Q: What are the target and the starting design, and how do they sit together?

A: The target is a CheY-like response regulator receiver domain from Methanomicrobiales.

Target sequence: MSGILVVDDKPAHRDQIAEILTNAGYLVTGKASSGAEAITMFHQMEPDLVTLDLIMPDMNGMDLLRIMKGTSPMVSFLICTSICHEMIADLAKRSGADALFHKPISDSSLLAAVSKILGAPHQEKEA

Starting design, a 65-residue minibinder: MVEQMKREIVREFSKARTELQVEETLFNLMSKVPLSDDFSEEEKQELKNFISKIGKRSKARVAAQ

Computed backbone of the complex, before any changes:
Amino acid sequence: MSGILVVDDKPAHRDQIAEILTNAGYLVTGKASSGAEAITMFHQMEPDLVTLDLIMPDMNGMDLLRIMKGTSPMVSFLICTSICHEMIADLAKRSGADALFHKPISDSSLLAAVSKILGAPHQEKEA
Amino acid sequence: MVEQMKREIVREFSKARTELQVEETLFNLMSKVPLSDDFSEEEKQELKNFISKIGKRSKARVAAQ
């Protein structure tokens, strides 16, 4: 299933990312507000792509990335976070991230990365 | 309170012996600052700048080992 799970503890940011993706035609299968909720939804929904904020009050977001990537190596991860430091980008990449973006996220940057991973947005329509 | 936190930052980085440990330390400190209620936004920015400075110094130190 070609679905996207959006993880961010801040509702405005989470909803913004989900809206950008759905307006472009991608399927957002879940929106998680915490690390614990993200783990549950990740296993239930089996997404192809996860957008993840590293700063969450309940869980170390870097550890969450490692857990999810270790469990499902074929899933792609885009980090969307307010921490934008080259050492953090390096650490995230070594932990399994496909890209890291500094907030606030531009629509075009997010969509470019998603399209590179998932291809063009569509519910296969080919008819 | 800022100066006490700066001393803690230096102490945490001094424990790091590898590049990975420096990076983990930097992440842990950088993620803690935005969640703190103890500092103003200006103080948070000052601490982030300080963490970055000491992190770069620490990375150079472990690379020379």
């Amino acid at each position: 299933m070609s679905g996207i799970l959006v993880v961010d503890d801040k509702p405005a940011h989470r909803d913004q990312i989900a809206e950008i993706l759905t307006n472009a035609g991608y399927l957002v299968t879940g929106k998680a507000s915490s690390g614990a909720e993200a783990i549950t939804m990740f296993h239930q929904m089996e997404p192809d792509l996860v957008t993840l904020d590293l700063i969450m009050p309940d869980m170390n977001g870097m550890d969450l990335l490692r857990i999810m990537k270790g469990t499902s190596p074929m899933v792609s991860f885009l980090i969307c976070t307010s921490i934008c430091h080259e050492m953090i980008a390096d650490l995230a990449k070594r932990s399994g991230a496909d890209a890291l973006f500094h907030k606030p996220i531009s629509d075009s940057s997010l969509l470019a990365a998603v399209s590179k991973i998932l291809g063009a947005p569509h519910q296969e329509k080919e008819a | 309170m800022v100066e006490q936190m700066k001393r803690e930052i230096v102490r945490e980085f001094s424990k790091a012996r590898t590049e990975l440990q420096v990076e983990e330390t930097l992440f842990n400190l950088m993620s803690k600052v935005p969640l703190s209620d103890d500092f103003s936004e200006e103080e948070k920015q000052e601490l982030k700048n300080f963490i970055s400075k000491i992190g770069k110094r620490s990375k150079a130190r472990v690379a020379a080992q």

The binder's second helix lies across a largely hydrophobic patch that includes target I55, M62, I83, M87, I88 and L91. Its third helix meets target H85 and M87. All structures and effects on binding described here come from prediction, not laboratory measurement.

Q: The first trial swaps binder K59->F. What does the lysine touch, and what happens?

A: K59, in the third helix, rests against target M87. Computed binding goes down. The variant has no reliable pose, so the contacts cannot explain why, and the swap is dropped.

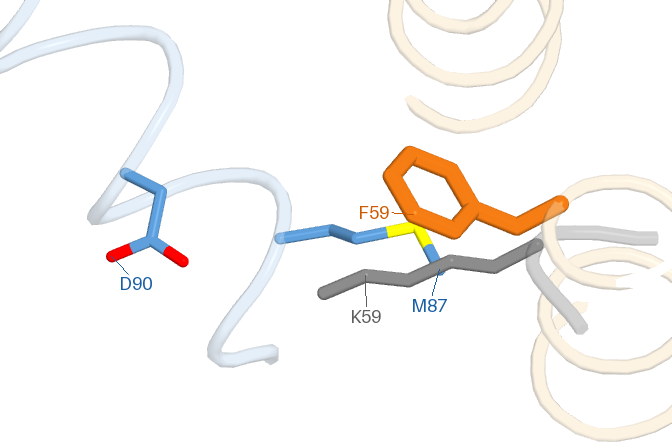
K59->F near target M87 and D90, with the old side chain gray, the new one orange and target residues blue. Here and below, any dashes link polar atoms that lie close in one sampled model; some don't hold up in repeat predictions, and the text doesn't count them.

Q: What about K56->H, in the same helix?

A: K56 only grazes target M87. The variant is a better predicted binder and becomes the working design. Histidine packs against M87 and hydrogen-bonds to target E86, while binder M30 gains contact with target I88. A compact ring probably settles here better than a flexible lysine.

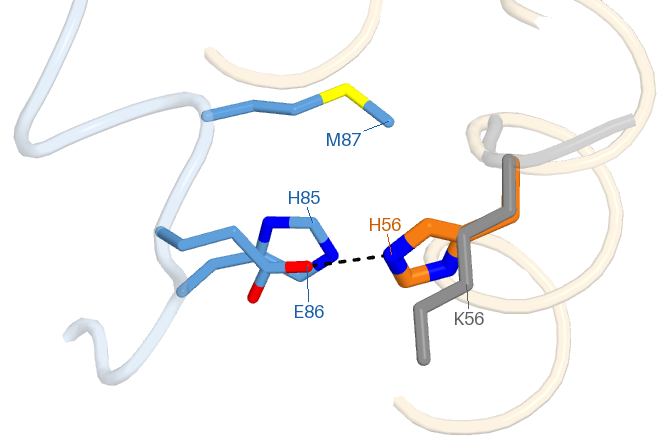
K56->H beside target H85, E86 and M87.

Q: How does P34->Y fare?

A: P34, in the second helix, touches target I55. The swap is predicted to strengthen binding greatly and is carried forward. Tyrosine keeps I55, reaches target S82 and I83, and hydrogen-bonds to S82. Binder F27 also trades target I83 for I55, and M30 picks up target H85. Longer reach may help, as may relieving the helix of a proline.

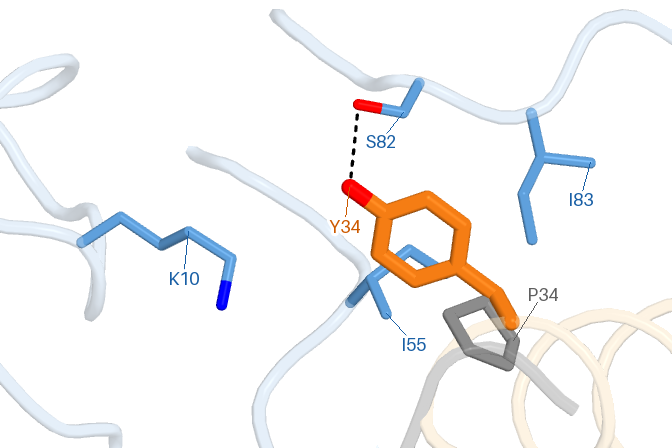
P34->Y with target I55, S82 and I83.

Q: What does E23->L do?

A: E23, in the second helix, lies against target M87 and L91 and forms a salt bridge with R94, but sits near the like-charged D90. The variant ranks better, so L23 joins the working design. Leucine packs against all of these residues. Hydrophobic contact and relief from repulsion at this position plausibly outweigh the lost bridge, although binder E19 now lies near D90.

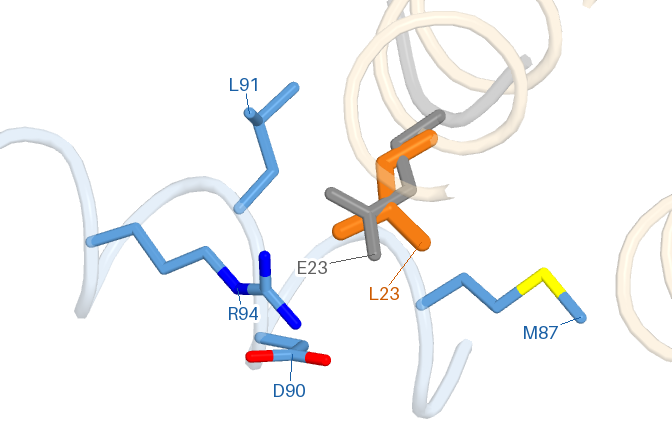
E23->L among target M87, D90, L91 and R94.

Q: And M30->W, further along that helix?

A: M30 contacts target I83, H85 and I88. With tryptophan, the design is expected to be a weaker binder, so methionine stays. The ring has the same partners, but binder Y34 loses target I83, suggesting that the extra bulk crowds its neighbor.

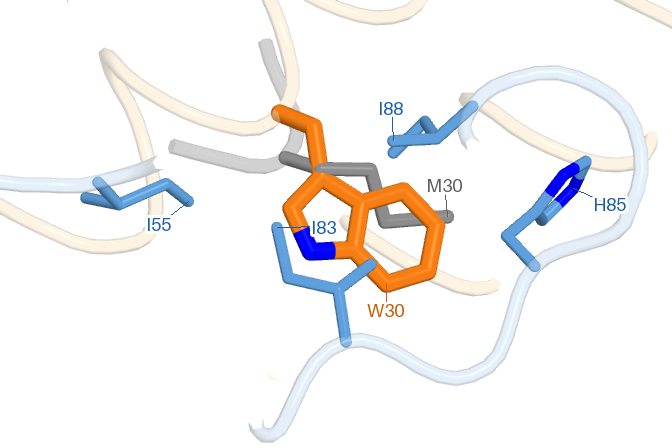
M30->W against target I83, H85 and I88.

Q: What comes of L26->P?

A: L26, also in the second helix, nestles against target H85, M87 and I88. Computed binding falls sharply, and leucine is retained. Proline keeps only M87. It also lacks the backbone NH needed for helical hydrogen bonding, so it probably disturbs the helix as well as the packing.

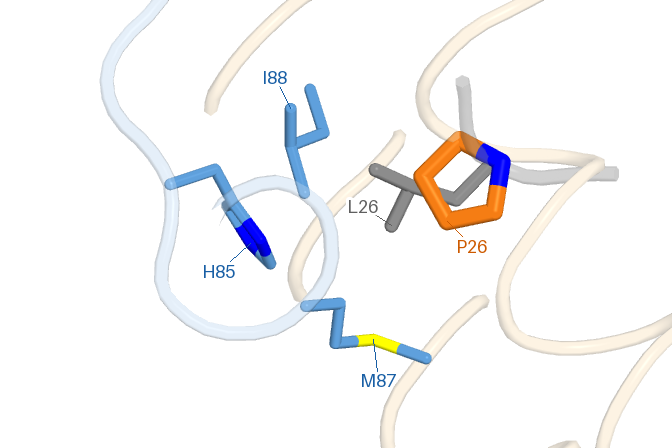
L26->P near target H85, M87 and I88.

Q: How does L23->M compare with the working design?

A: L23 touches target M87, D90, L91 and R94. The two designs rank about equally, and leucine stays. Methionine reaches the same residues, so another flexible hydrophobic side chain seems able to do the job.

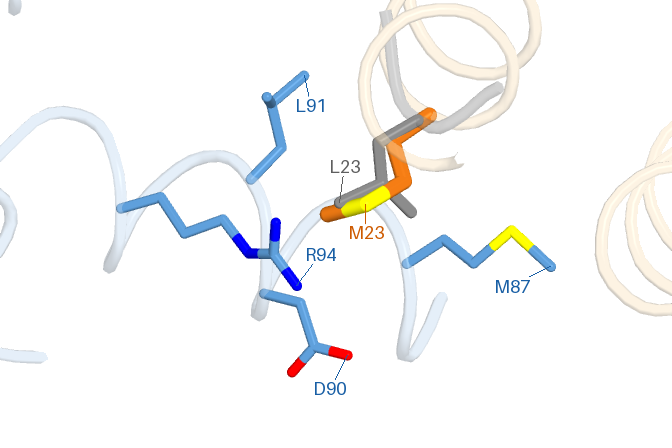
L23->M among target M87, D90, L91 and R94.

Q: What happens with F27->L?

A: F27, in the middle of the interface, sits among target L54, I55, M62, I88 and L91. The result is a poorer predicted binder and is set aside. Leucine exchanges I55 for target N60, and binder M30 loses target H85 and I88. The smaller side chain probably fills this hollow less well.

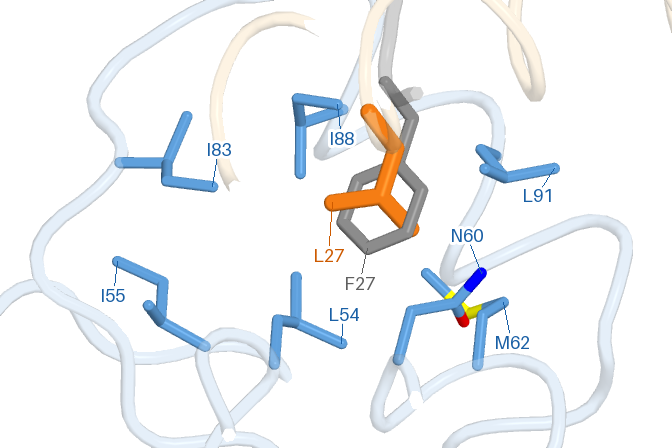
F27->L with target L54, I55, N60, M62, I88 and L91.

Q: And F27->W?

A: This replaces the same ring in the same hydrophobic hollow. Computed binding is essentially unchanged, and F27 remains. Tryptophan preserves phenylalanine's contacts and adds a hydrogen bond to target N60, while binder L35 loses target P57. The larger ring apparently fits, with no net benefit.

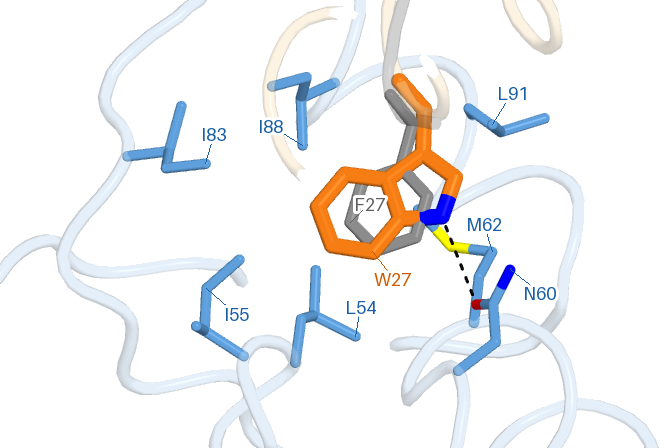
F27->W with target L54, I55, N60, M62, I88 and L91.

Q: What is the effect of Y34->K?

A: Y34 lies on target I55, S82 and I83, with a hydrogen bond to S82. The variant is expected to bind about as well, so tyrosine stays. Lysine retains the I55 contact and an S82 hydrogen bond but lets go of I83, which suggests an aromatic ring is optional here.

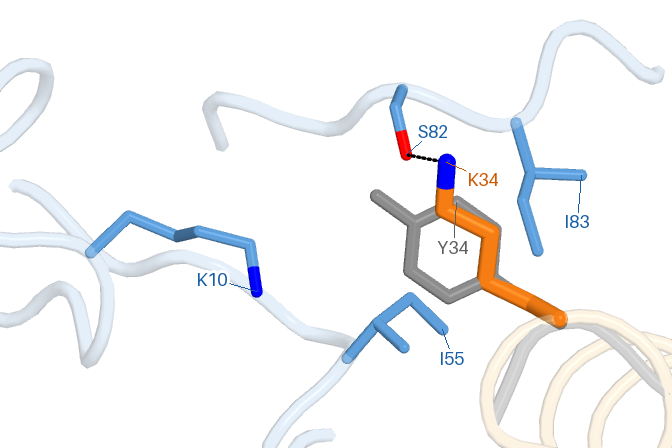
Y34->K near target I55, S82 and I83.

Q: Then what about Y34->W?

A: Again the swap removes tyrosine, with its packing and its bond to target S82. The ranking holds level, and the working design is unchanged. Tryptophan covers target I55, S82 and I83 without the hydrogen bond. What the three comparable residues share is reaching S82, which proline does not, and suiting a helix better.

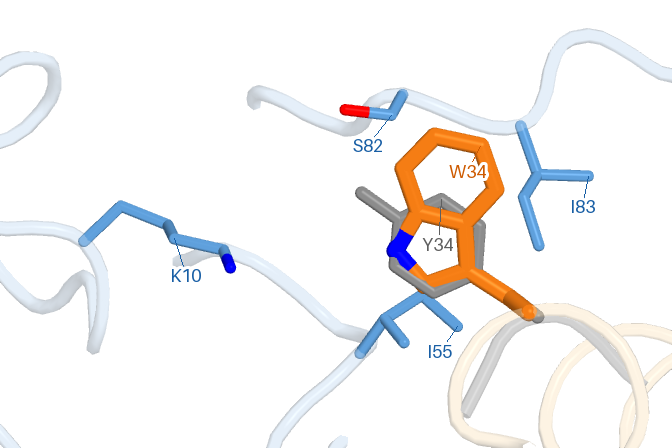
Y34->W near target I55, S82 and I83.

Q: How does the trial of L23->I turn out?

A: Leucine here spans target M87, D90, L91 and R94. Its isomer is predicted to weaken binding greatly and is discarded. Isoleucine holds M87 and L91 but loses D90 and R94. It branches right next to the backbone, unlike leucine or methionine, which probably restricts its reach and fits the helix less comfortably.

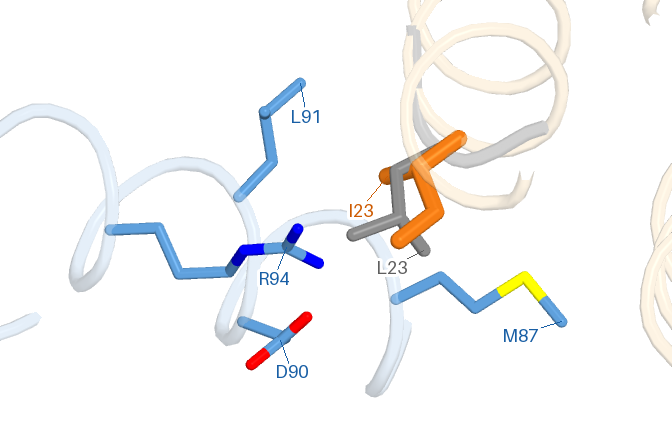
L23->I among target M87, D90, L91 and R94.

Q: What does reversing a charge with E19->K do?

A: E19, in the second helix, forms a salt bridge with target R94 and lies near the like-charged D90. Predicted binding hardly moves, so E19 stays. Lysine bridges to D90 but faces the positive R94, and binder L23 loses contact with R94. Either charge seems to get attraction and repulsion together.

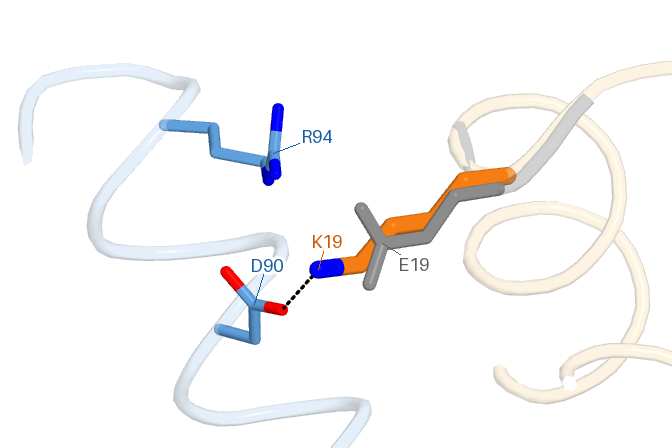
E19->K beside target D90 and R94.

Q: And H56->W?

A: H56 hydrogen-bonds to target E86 and leans on M87. The variant ranks about the same, leaving histidine in place. Tryptophan gives up the bond but packs against target H85, E86 and M87. Broader contact may compensate, and both rings engage this surface more than the original lysine.

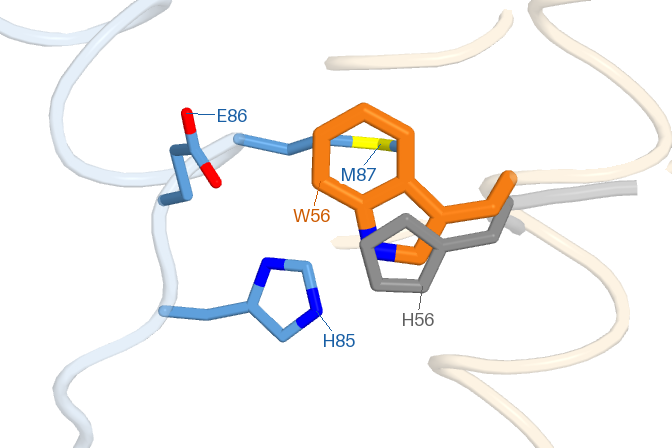
H56->W beside target H85, E86 and M87.

Q: What follows from F27->N?

A: Phenylalanine occupies the hollow lined by target L54, I55, M62, I88 and L91. Computed binding goes down, so the swap is not kept. Asparagine loses L54 and I55, and binder M30 loses I88. New hydrogen bonds run from N27 and binder S31 to target N60, and from Y34 to the target S82 backbone, but they apparently cannot replace a large ring.

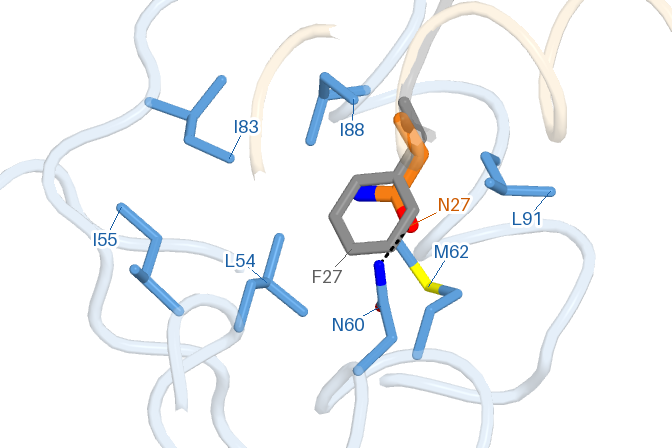
F27->N with target L54, I55, N60, M62, I88 and L91.

Q: And F27->Y?

A: This adds a hydroxyl to the ring in that hollow. The variant is neither a better nor a poorer predicted binder, and F27 stays. Tyrosine keeps most of the packing, exchanging target I55 for N60, and hydrogen-bonds to N60 and the backbone of target L54, G61 and M62. Those bonds may only repay the cost of taking the hydroxyl out of water.

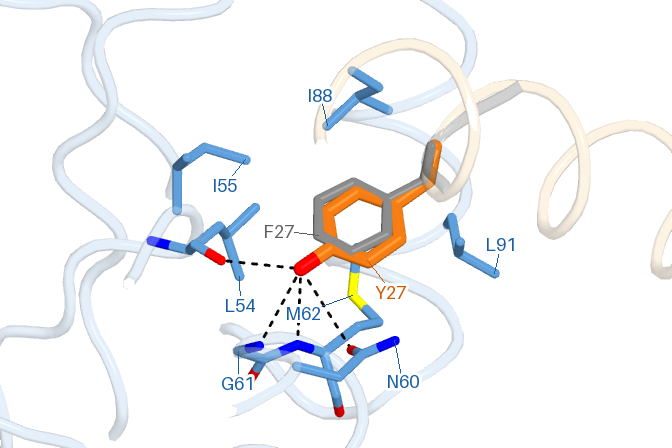
F27->Y with target L54, N60, G61 and M62.

Q: Which design is best overall?

A: The one carrying E23->L + P34->Y + K56->H. It is expected to be a far stronger binder than the start, and its interface is predicted with confidence.

Final design: MVEQMKREIVREFSKARTELQVLETLFNLMSKVYLSDDFSEEEKQELKNFISKIGHRSKARVAAQ

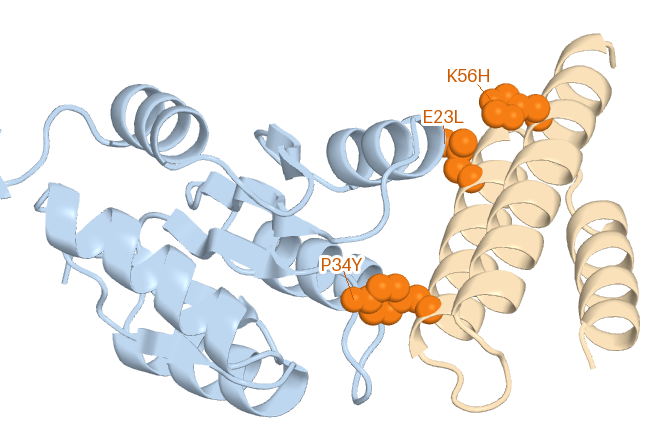
The final complex, with the target pale blue, the binder pale orange and the side chains changed from the start as orange spheres.

Q: So what does this target want from a binder?

A: The predictions favor a helix laying hydrophobic side chains across the patch around target I88. Binder position 27 wants an aromatic ring, and extra hydrogen bonds there bring no clear gain. Position 23 favors leucine or methionine reaching from target M87 to R94, with L26 and M30 covering target H85 and I88.

The edges are more permissive. Position 34 accepts tyrosine, tryptophan or lysine reaching target I55 and S82, position 56 favors histidine or tryptophan against target E86 and M87, and position 19 takes either charge. Binder E24's salt bridge to target R66 and the contacts of N28, L35 and S52 complete the interface, though no trial swaps them.

The predictions argue against proline at 26 or 34, isoleucine or glutamate at 23, smaller side chains at 27, tryptophan at 30 and phenylalanine at 59.